Side-chain changes in an antibody Fv directed at a DUF952 domain-containing protein

The target is a DUF952 domain-containing protein from Demequina.

Target sequence: MTILHVTRRTDWEAGRDAGSYELSGRDLTLADEGFIHFSYPHQCAATAARIWPDQPADLVVLVVDEEKARGAGVEVVDEGSTELFPHLYGALLPAWVDDVLPATWVEGAFTW

Starting Fv, with heavy chain (HC) and light chain (LC) each numbered sequentially: VH: QVQLVQSGGGVVQPGRSLKLSCLASGYKSRSFDMNWVKQRPGRGLEWIGRIDMFDGAKHYNQDFKDRFTISRDKSKNTLYLQMNSLRPEDTAVYYCARELGYRKTDWGQGTLVTVSS VL: DIQMTQSPSTLSASVGDRVTITCKASENIGTKLSWYQQKPGKAPKLLIYGASNLQTGVPSRFSGSGSGTDFTLTISSLQPDDFATYYCGQRYSFTHTFGQGTKVEVK

Modelled complex:
């Protein structure tokens, strides 16, 4: 199943270059949260609007096959208060990222 | 390092109202669930409801929905339980509990409420 | 709501005994089950999450197993610190429900 993570381009590049992406969400680390926030494709636009209401221009979408993480022994767990979202319980390795898509805001709608 | 400090309990007469507080600290997360749990003397745990501290989304145990209201003050990191039309069977220790994913659960120290004439 | 049934309600045991507590859910909850320990006058403490994973700082004599509807908490060799009441709880649904508790007391 494809899962998506929205982050700043520079934050992705730092994790890629370090061999391990360890941020969880906007201004939160994996250590702070205990997991990395992901979304399924149908959840991505609404989640981005909620987390990034200031609509910055430097966001990218990390496209991940959750089976690559599971194959390495890292859990992906569906959790949430009202709606279930995929949570990755470990660092994201660059090898699991199938694509990095630039994102834009078109009339307030997050587009990738 | 997560701390949940509870207050607001006491002895009240039947039919009265009481508002419990739970002050949360020691974390950076903005979106997590806060729960209220009731435990009558010598009895088990009973979930009252929860609220997402970021967006205010609520879920209740149907048994409590009519008389109990959960709210929060996002700026003060404080969870509230408003209890109305109190009855003797509402005598219990009330716990707040924080959930962040399935691996992180933290509990407050509990607040005793006694409903007695 | 999902009903959680624990067995037994009370269990008398001696230090060194193997203790087994069961929890049955009224419908399939996968592995979304937690075990809590509670001592008198104290808040519950998370022991096991996800049916089988030990929380940080929990001794290895505790173990959890099961999935679906049937779950087990085992204490391989009971220690004096383990006399307490144990609860299972589920959050598979958006509601929380708890078992009625199992009191483990000195024989």
């Amino acid at each position: 199943m494809t899962i998506l993570h929205v982050t700043r381009r520079t934050d992705w590049e730092a994790g890629r270059d370090a061999g391990s992406y360890e941020l969880s969400g906007r201004d939160l680390t994996l250590a702070d949260e205990g997991f990395i926030h992901f979304s399924y494709p149908h959840q991505c636009a609404a989640t981005a609007a909620r987390i990034w209401p200031d609509q910055p221009a430097d966001l990218v979408v990390l496209v991940v096959d959750e089976e690559k993480a599971r194959g390495a022994g890292v859990e992906v767990v569906d959790e949430g208060s009202t709606e279930l979202f995929p949570h990755l319980y470990g660092a994201l390795l660059p090898a699991w990222v199938d694509d990095v898509l630039p994102a834009t805001w078109v009339e307030g709608a997050f587009t990738w | 390092q997560v701390q949940l400090v509870q207050s607001g309990g006491g002895v009240v007469q039947p039919g009265r109202s009481l508002k419990l507080s739970c002050l949360a600290s020691g974390y950076k997360s903005r979106s997590f669930d806060m729960n209220w749990v009731k435990q009558r003397p010598g009895r088990g745990l009973e979930w009252i409801g929860r609220i997402d501290m970021f967006d205010g989304a609520k879920h209740y145990n149907q048994d409590f929905k009519d008389r109990f209201t959960i709210s929060r003050d996002k700026s003060k990191n404080t969870l509230y339980l408003q209890m109305n039309s109190l009855r003797p069977e509402d005598t219990a220790v009330y716990y707040c509990a924080r959930e962040l994913g399935y691996r992180k659960t933290d509990w407050g120290q509990g607040t005793l409420v006694t409903v007695s004439s | 709501d999902i009903q959680m049934t624990q067995s037994p309600s009370t269990l008398s045991a001696s230090v060194g005994d193997r203790v087994t507590i069961t929890c049955k859910a009224s419908e399939n909850i996968g592995t979304k089950l937690s075990w809590y320990q509670q001592k008198p006058g104290k808040a519950p403490k998370l022991l096991i999450y996800g049916a089988s994973n030990l929380q940080t700082g929990v001794p290895s004599r505790f173990s959890g197993s099961g999935s679906g509807t049937d779950f087990t908490l085992t204490i391989s060799s009971l220690q004096p610190d383990d006399f307490a009441t144990y609860y299972c709880g589920q959050r598979y649904s958006f509601t929380h429900t708890f078992g009625q508790g199992t009191k483990v007391e000195v024989k």

The structures are predictions, and every statement about binding is drawn from them rather than from measurement.

The first mutant carries HC G101L, and predicted affinity falls sharply. The glycine, in CDR-H3, lies just within reach of target F35, E79 and Y89, and with leucine no reliable complex can be modelled. There may be no room here for a side chain, or the loop may need a backbone shape that only glycine adopts easily.

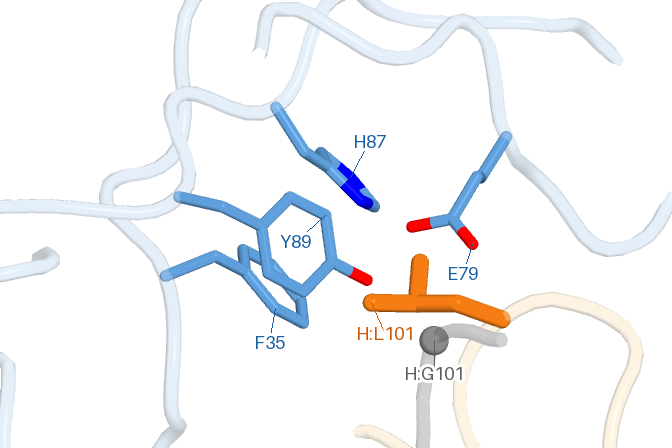
HC G101L, laid onto the earlier pose, is shown near target F35, E79, H87 and Y89, with the old residue gray, the new orange and the target's residues blue. These views use one predicted model apiece and draw its polar contacts as dashes; a bond that most other predictions lack is treated as absent in the text.

Combining HC D33T, D52L, G101L and R103Y gives a large predicted loss, again without a dependable pose. In the starting design, HC D33 and D52 rest against target S81, and HC R103 forms a salt bridge with target E75 that tyrosine could not make. Since HC G101L is disruptive alone, little can be learned about the other changes.

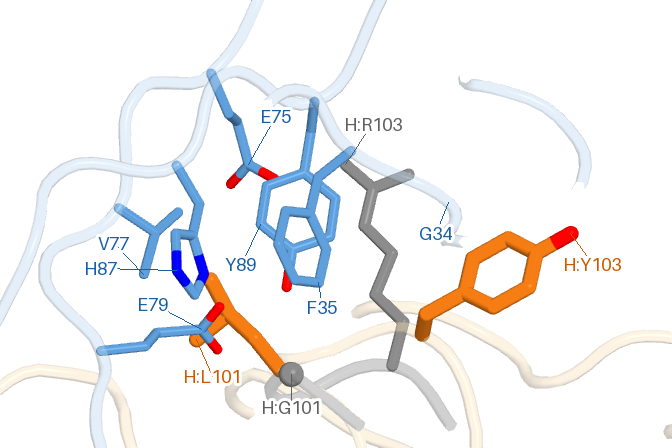
HC G101L and R103Y, laid onto the earlier pose, are shown with target F35, E75, V77, E79 and Y89.

The pair HC D33L and K58T is predicted to be beneficial and becomes the running best. At HC 33, in CDR-H1, leucine gives up the aspartate's hydrogen bond to target S81 but still packs there, perhaps sparing the cost of burying a charge. HC T58 just grazes target T82. HC F54 gains packing on target I51 and LC F94 on target G80, while several contacts lapse, including the salt bridge from HC K28 to target D32. The gain cannot be assigned to either change alone.

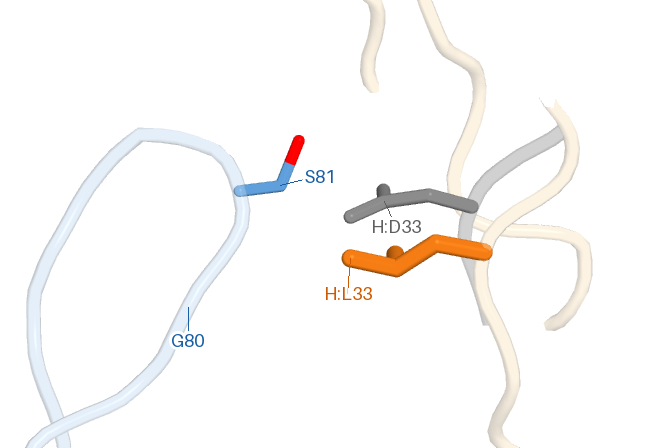
HC D33L is shown beside target G80 and S81.

With HC F54I and G101M, predicted affinity falls steeply, and the model cannot place the Fv with confidence. The phenylalanine of CDR-H2 had covered target R50 and I51, which a smaller, branched isoleucine might do less well. Methionine is more flexible than leucine but may crowd HC 101 just as much.

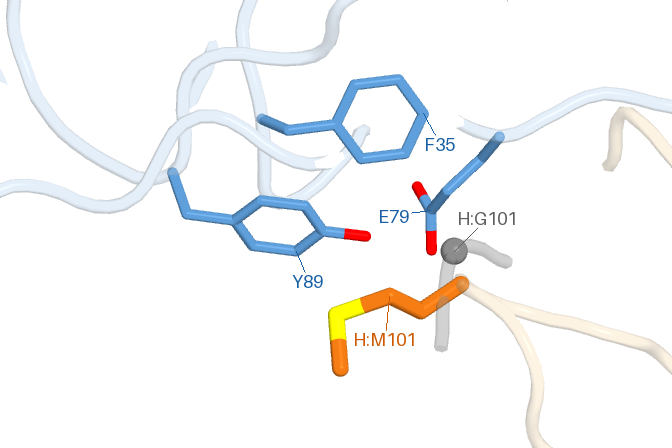
HC G101M, laid onto the earlier pose, is shown with target F35, E79 and Y89.

The single change HC R30K brings a predicted loss. The arginine donates a hydrogen bond to the backbone of target R26, whereas the lysine makes no lasting contact. The charge is the same, so the reach and hydrogen-bonding geometry of arginine probably matter in this setting.

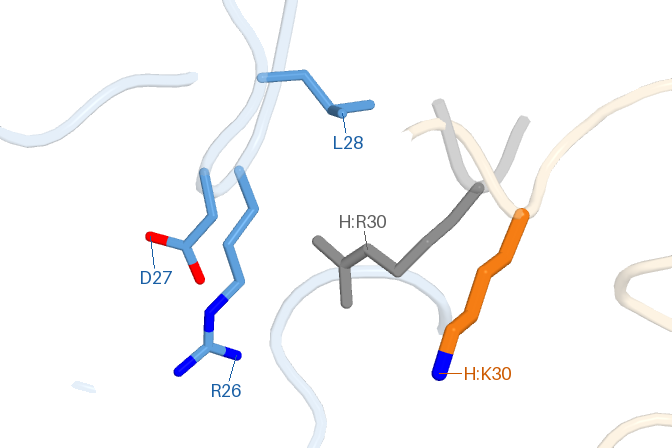
HC R30K is shown near target R26, D27 and L28.

HC L100Q with LC K32R is predicted to be deleterious. In CDR-H3, the leucine packs against target E33 and F35; glutamine leaves F35 but hydrogen-bonds to the backbone of target D32 and E33. In CDR-L1, the lysine's hydrogen bond to the backbone of target D78 disappears, and arginine only skims target V77, D78 and E79. Either exchange could be responsible.

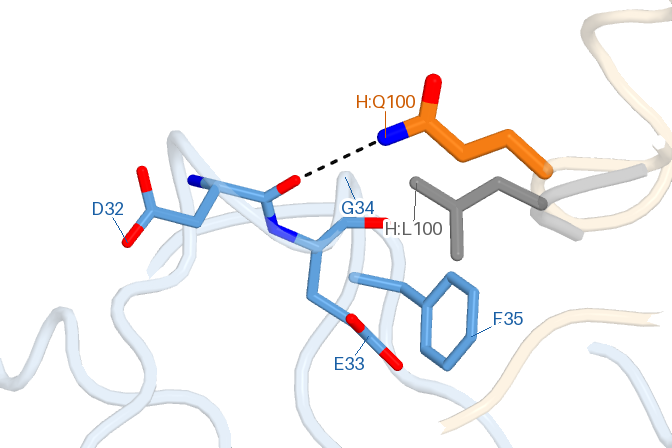
HC L100Q is shown with target D32, E33, G34 and F35.

A mutant bearing HC K28D, L33Q and D55H together with LC K32R suffers a large predicted loss and yields no trustworthy complex. HC K28D puts a negative charge where lysine had lain against target D32, making repulsion plausible. The other changes alter residues that sit by target S81, R50 and D78, respectively, and their effects cannot be separated.

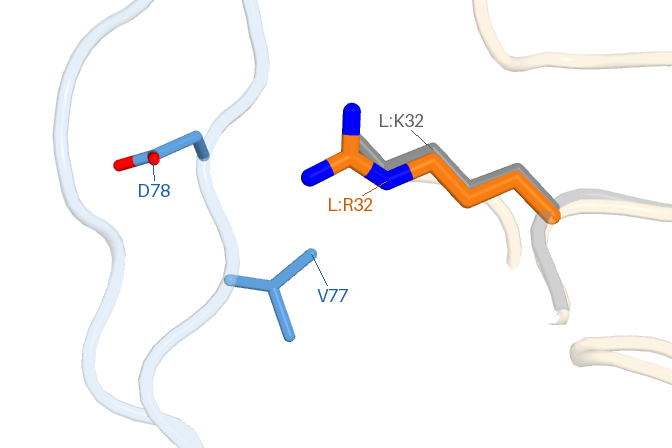
LC K32R, laid onto the earlier pose, is shown near target V77 and D78.

Predicted affinity falls markedly with HC S31N, D55S and H59R plus LC F94L. The phenylalanine of CDR-L3 spreads across the target loop from G80 to L84, whereas leucine reaches only T82 and L84. HC 59 loses its packing on target T82, HC 31 loses its hydrogen bond to target E33, and HC 55 remains marginal. HC K28 regains its salt bridge, but thinner coverage of the loop may outweigh that.

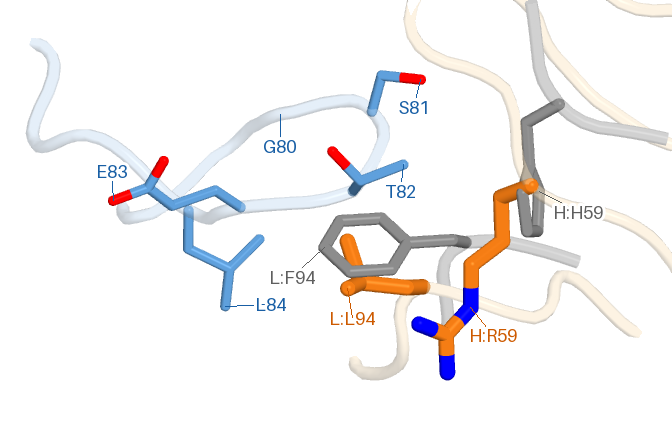
LC F94L and HC H59R are shown against the target loop from G80 to L84.

HC R30M, L100R and Y102K, joined by LC F94W, produce a large predicted loss. The methionine finds packing on target G25, L28 and I51, but arginine at HC 100 abandons target E33 and F35. Lysine at HC 102 forms a salt bridge with target E75 and keeps the backbone hydrogen bonds, yet lacks the tyrosine's packing on target V77 and E79; the neighboring HC R103 loses its own bridge to E75. The tryptophan packs only on target T82, suggesting that a larger ring need not cover more of this loop.

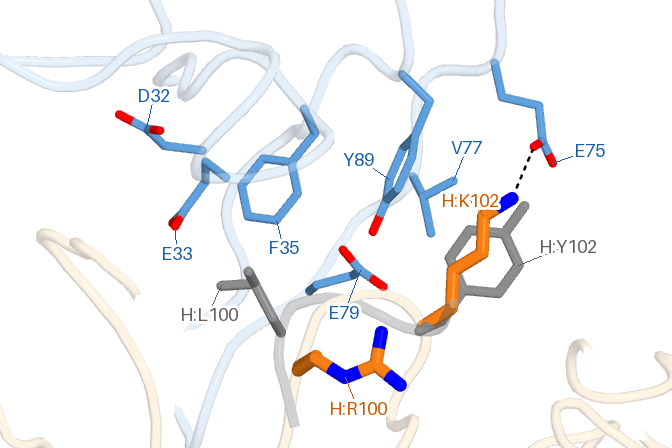
HC Y102K and L100R are shown with target D32, E33, F35, E75, V77, E79 and Y89.

When HC D55S accompanies G101A, predicted affinity falls a long way and no convincing pose emerges. The aspartate has only a faint contact with target R50. Suspicion therefore rests on HC 101, where even a methyl group may be too much, although the alanine is not tested alone.

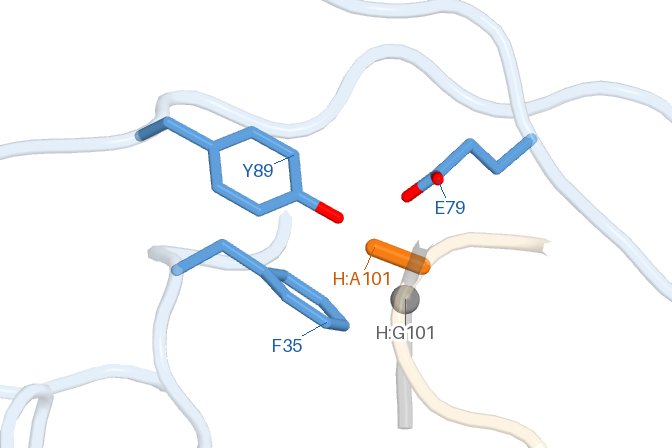
HC G101A, laid onto the earlier pose, is shown with target F35, E79 and Y89.

HC R30N, F32Y and L100Q with LC T95D give a predicted gain, and all are carried into the running best. Glutamine again trades packing on target F35 for hydrogen bonds to the backbone of target D32 and E33, an exchange that suits an amide. The other new residues make no persistent target contact, and HC K28 slips off target D32. The bond from HC 30 to target R26 also goes, so it is evidently dispensable in this combination. The glutamine's mixed results cast suspicion on its earlier partner, LC K32R, without establishing the source of this gain.

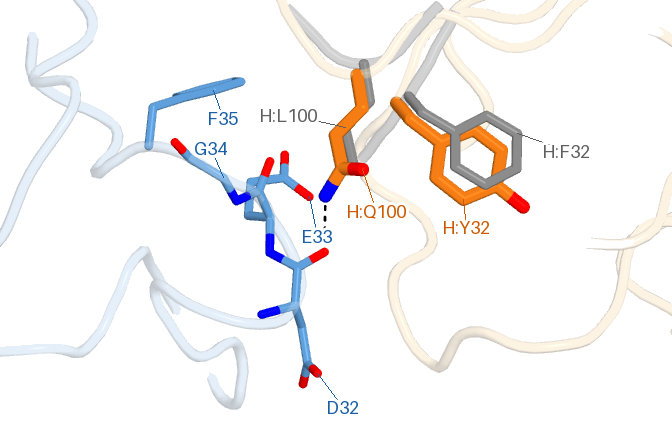
HC L100Q and F32Y are shown with target D32, E33, G34 and F35.

The combination of HC L33I and Y102R is predicted to be strongly deleterious. Isoleucine still packs on target S81. Arginine forms a salt bridge with target E75 and keeps the packing on target V77, E79 and Y89, but the backbone hydrogen bond to E79 is lost. HC R50 also loses a hydrogen bond to target S81, and HC H59 leaves target T82, while HC K28 and K104 gain contacts. A subtle shift in fit is possible, though the contacts do not clearly explain so large a loss.

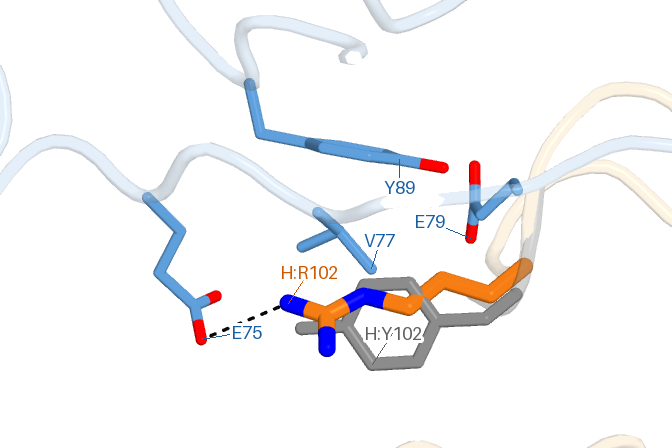
HC Y102R is shown with target E75, V77, E79 and Y89.

With LC H96S alone, predicted affinity rises, making this mutant the running best. Neither residue at this CDR-L3 position holds a contact with the target. Elsewhere, LC R91 hydrogen-bonds to the backbone of target G80, HC Q100 gains a hydrogen bond to the side chain of target E33, and HC K28 returns to target D32. The effect appears indirect, with the smaller serine perhaps letting nearby loops settle.

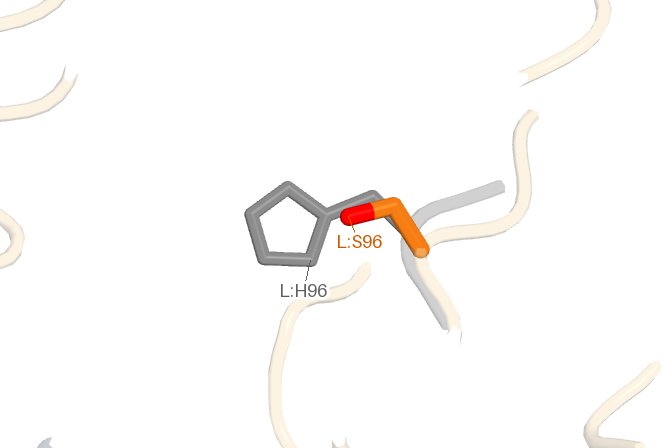
LC H96S is shown, with no target residue close enough to be drawn.

HC Q100H is predicted to be neutral, so glutamine stays. Histidine preserves the hydrogen bonds to the backbone and side chain of target E33 and adds packing on target F35, while HC K28 forms a salt bridge with target D32. The two polar side chains seem to do much the same job, and the added contacts bring no evident advantage.

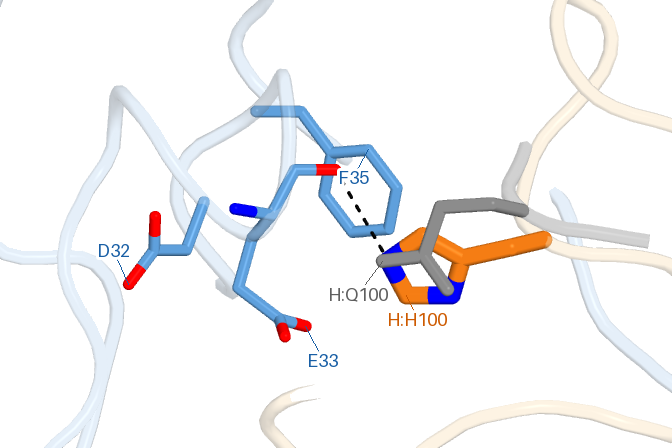
HC Q100H is shown with target D32, E33 and F35.

Introducing HC S29R and S31K causes a large predicted loss and leaves the binding pose uncertain. HC S29 had hydrogen-bonded to target E33, with HC S31 lying loosely by target L28, E33 and H37. Positive charges might seem suited to a glutamate, but these long side chains may not fit where the serines sit.

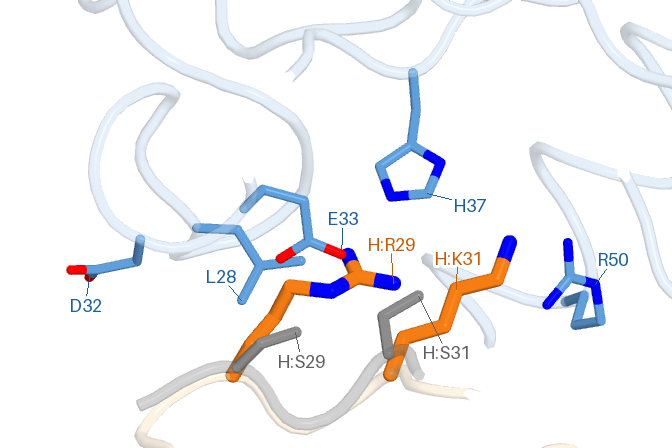
HC S29R and S31K, laid onto the earlier pose, are shown with target L28, D32, E33, H37 and R50.

For HC L33G with Y102S, predicted affinity falls. Glycine leaves little contact with target S81. Serine at HC 102 keeps the backbone hydrogen bonds to target E79 and Y89 and adds its own, but forfeits the ring's packing and the hydrogen bond to target E75. HC H59 and LC F94 also lose some hold on the target loop around S81. The new polar contacts apparently do not repay the lost packing.

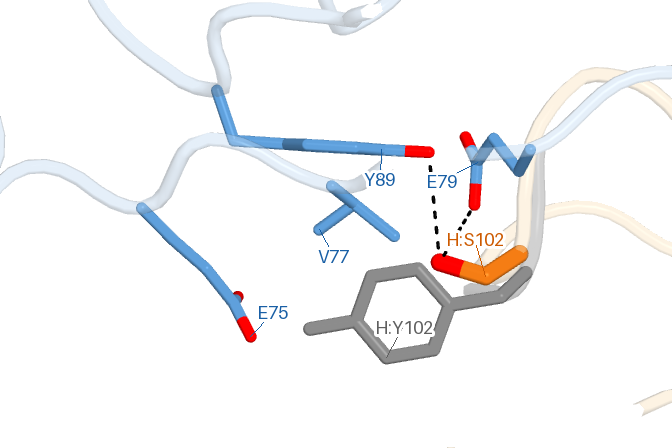
HC Y102S is shown with target E75, V77, E79 and Y89.

Together, HC K28E, N30G, Q100M and R103I are predicted to be severely deleterious, and no credible complex results. Glutamate brings a like charge toward target D32, methionine cannot reproduce the glutamine's hydrogen bonds to target E33, and isoleucine cannot pair with target E75. The asparagine had only brushed target L28. Several features that complement the acidic surface vanish at once, so no single cause can be identified.

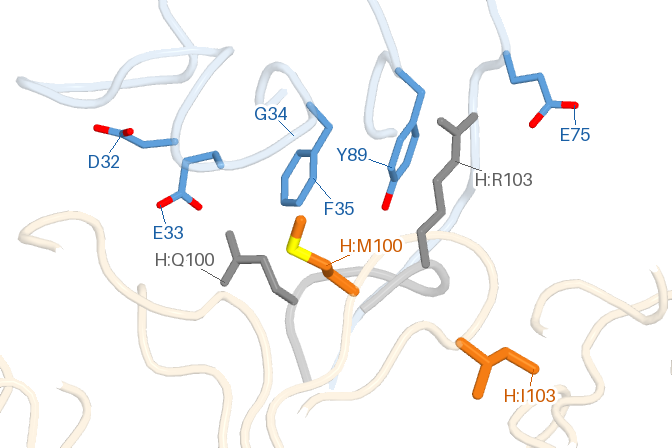
HC Q100M and R103I are shown with target D32, E33, G34, F35, E75 and Y89.

HC S31H leaves predicted affinity essentially unchanged and is not retained. Histidine packs on target L28, which serine scarcely reaches. The position thus appears to tolerate a larger residue without profiting from it.

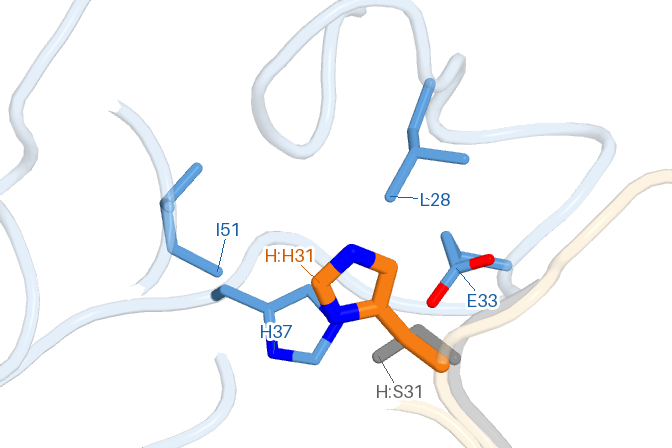
HC S31H is shown near target L28, E33, H37 and I51.

The best design overall is the mutant that introduces LC H96S, which also carries HC R30N, F32Y, D33L, K58T and L100Q and LC T95D. Its interface is modelled with confidence, and its predicted affinity is far above that of the starting Fv.

Final sequence: VH: QVQLVQSGGGVVQPGRSLKLSCLASGYKSNSYLMNWVKQRPGRGLEWIGRIDMFDGATHYNQDFKDRFTISRDKSKNTLYLQMNSLRPEDTAVYYCAREQGYRKTDWGQGTLVTVSS VL: DIQMTQSPSTLSASVGDRVTITCKASENIGTKLSWYQQKPGKAPKLLIYGASNLQTGVPSRFSGSGSGTDFTLTISSLQPDDFATYYCGQRYSFDSTFGQGTKVEVK

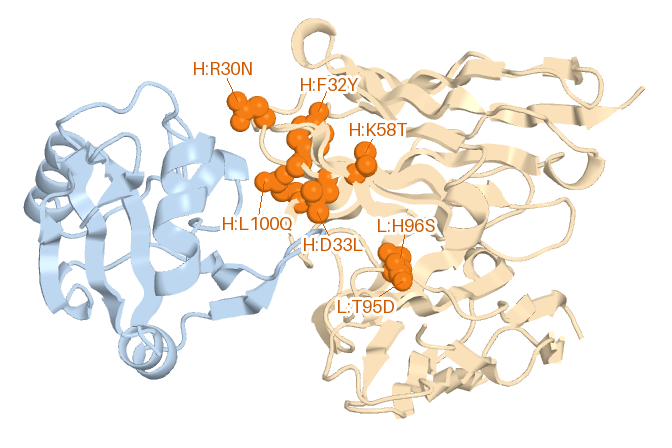
The whole final complex is shown with the target pale blue, the Fv pale orange and the side chains that differ from the start as orange spheres.

Against this target, the predictions favor a CDR-H3 with glycine at HC 101, tyrosine at HC 102 and arginine at HC 103. The tyrosine packs on target V77, E79 and Y89 and joins the arginine in engaging target E75. At target E33, they favor a small hydroxyl at HC 29 and a hydrogen-bonding side chain, glutamine or histidine, at HC 100. The target loop from G80 to L84 is best covered by phenylalanine at LC 94, supported by HC L33, R50 and H59 and LC R91. HC F54 and D55 meet target R50 with packing and a salt bridge, while lysines at HC 28 and LC 32 lie against target D32 and the backbone of target D78. A small serine is favored at LC 96, outside the contact surface.

The predictions argue most clearly against adding a side chain at HC 101. They also disfavor acidic residues at HC 28, long basic residues at HC 29 and 31, arginine at LC 32, and replacement of the rings at HC 102 and LC 94, although this evidence comes from combined changes. Throughout, a new salt bridge or extra contact is no guarantee of a predicted gain, especially when it displaces a residue that already fits.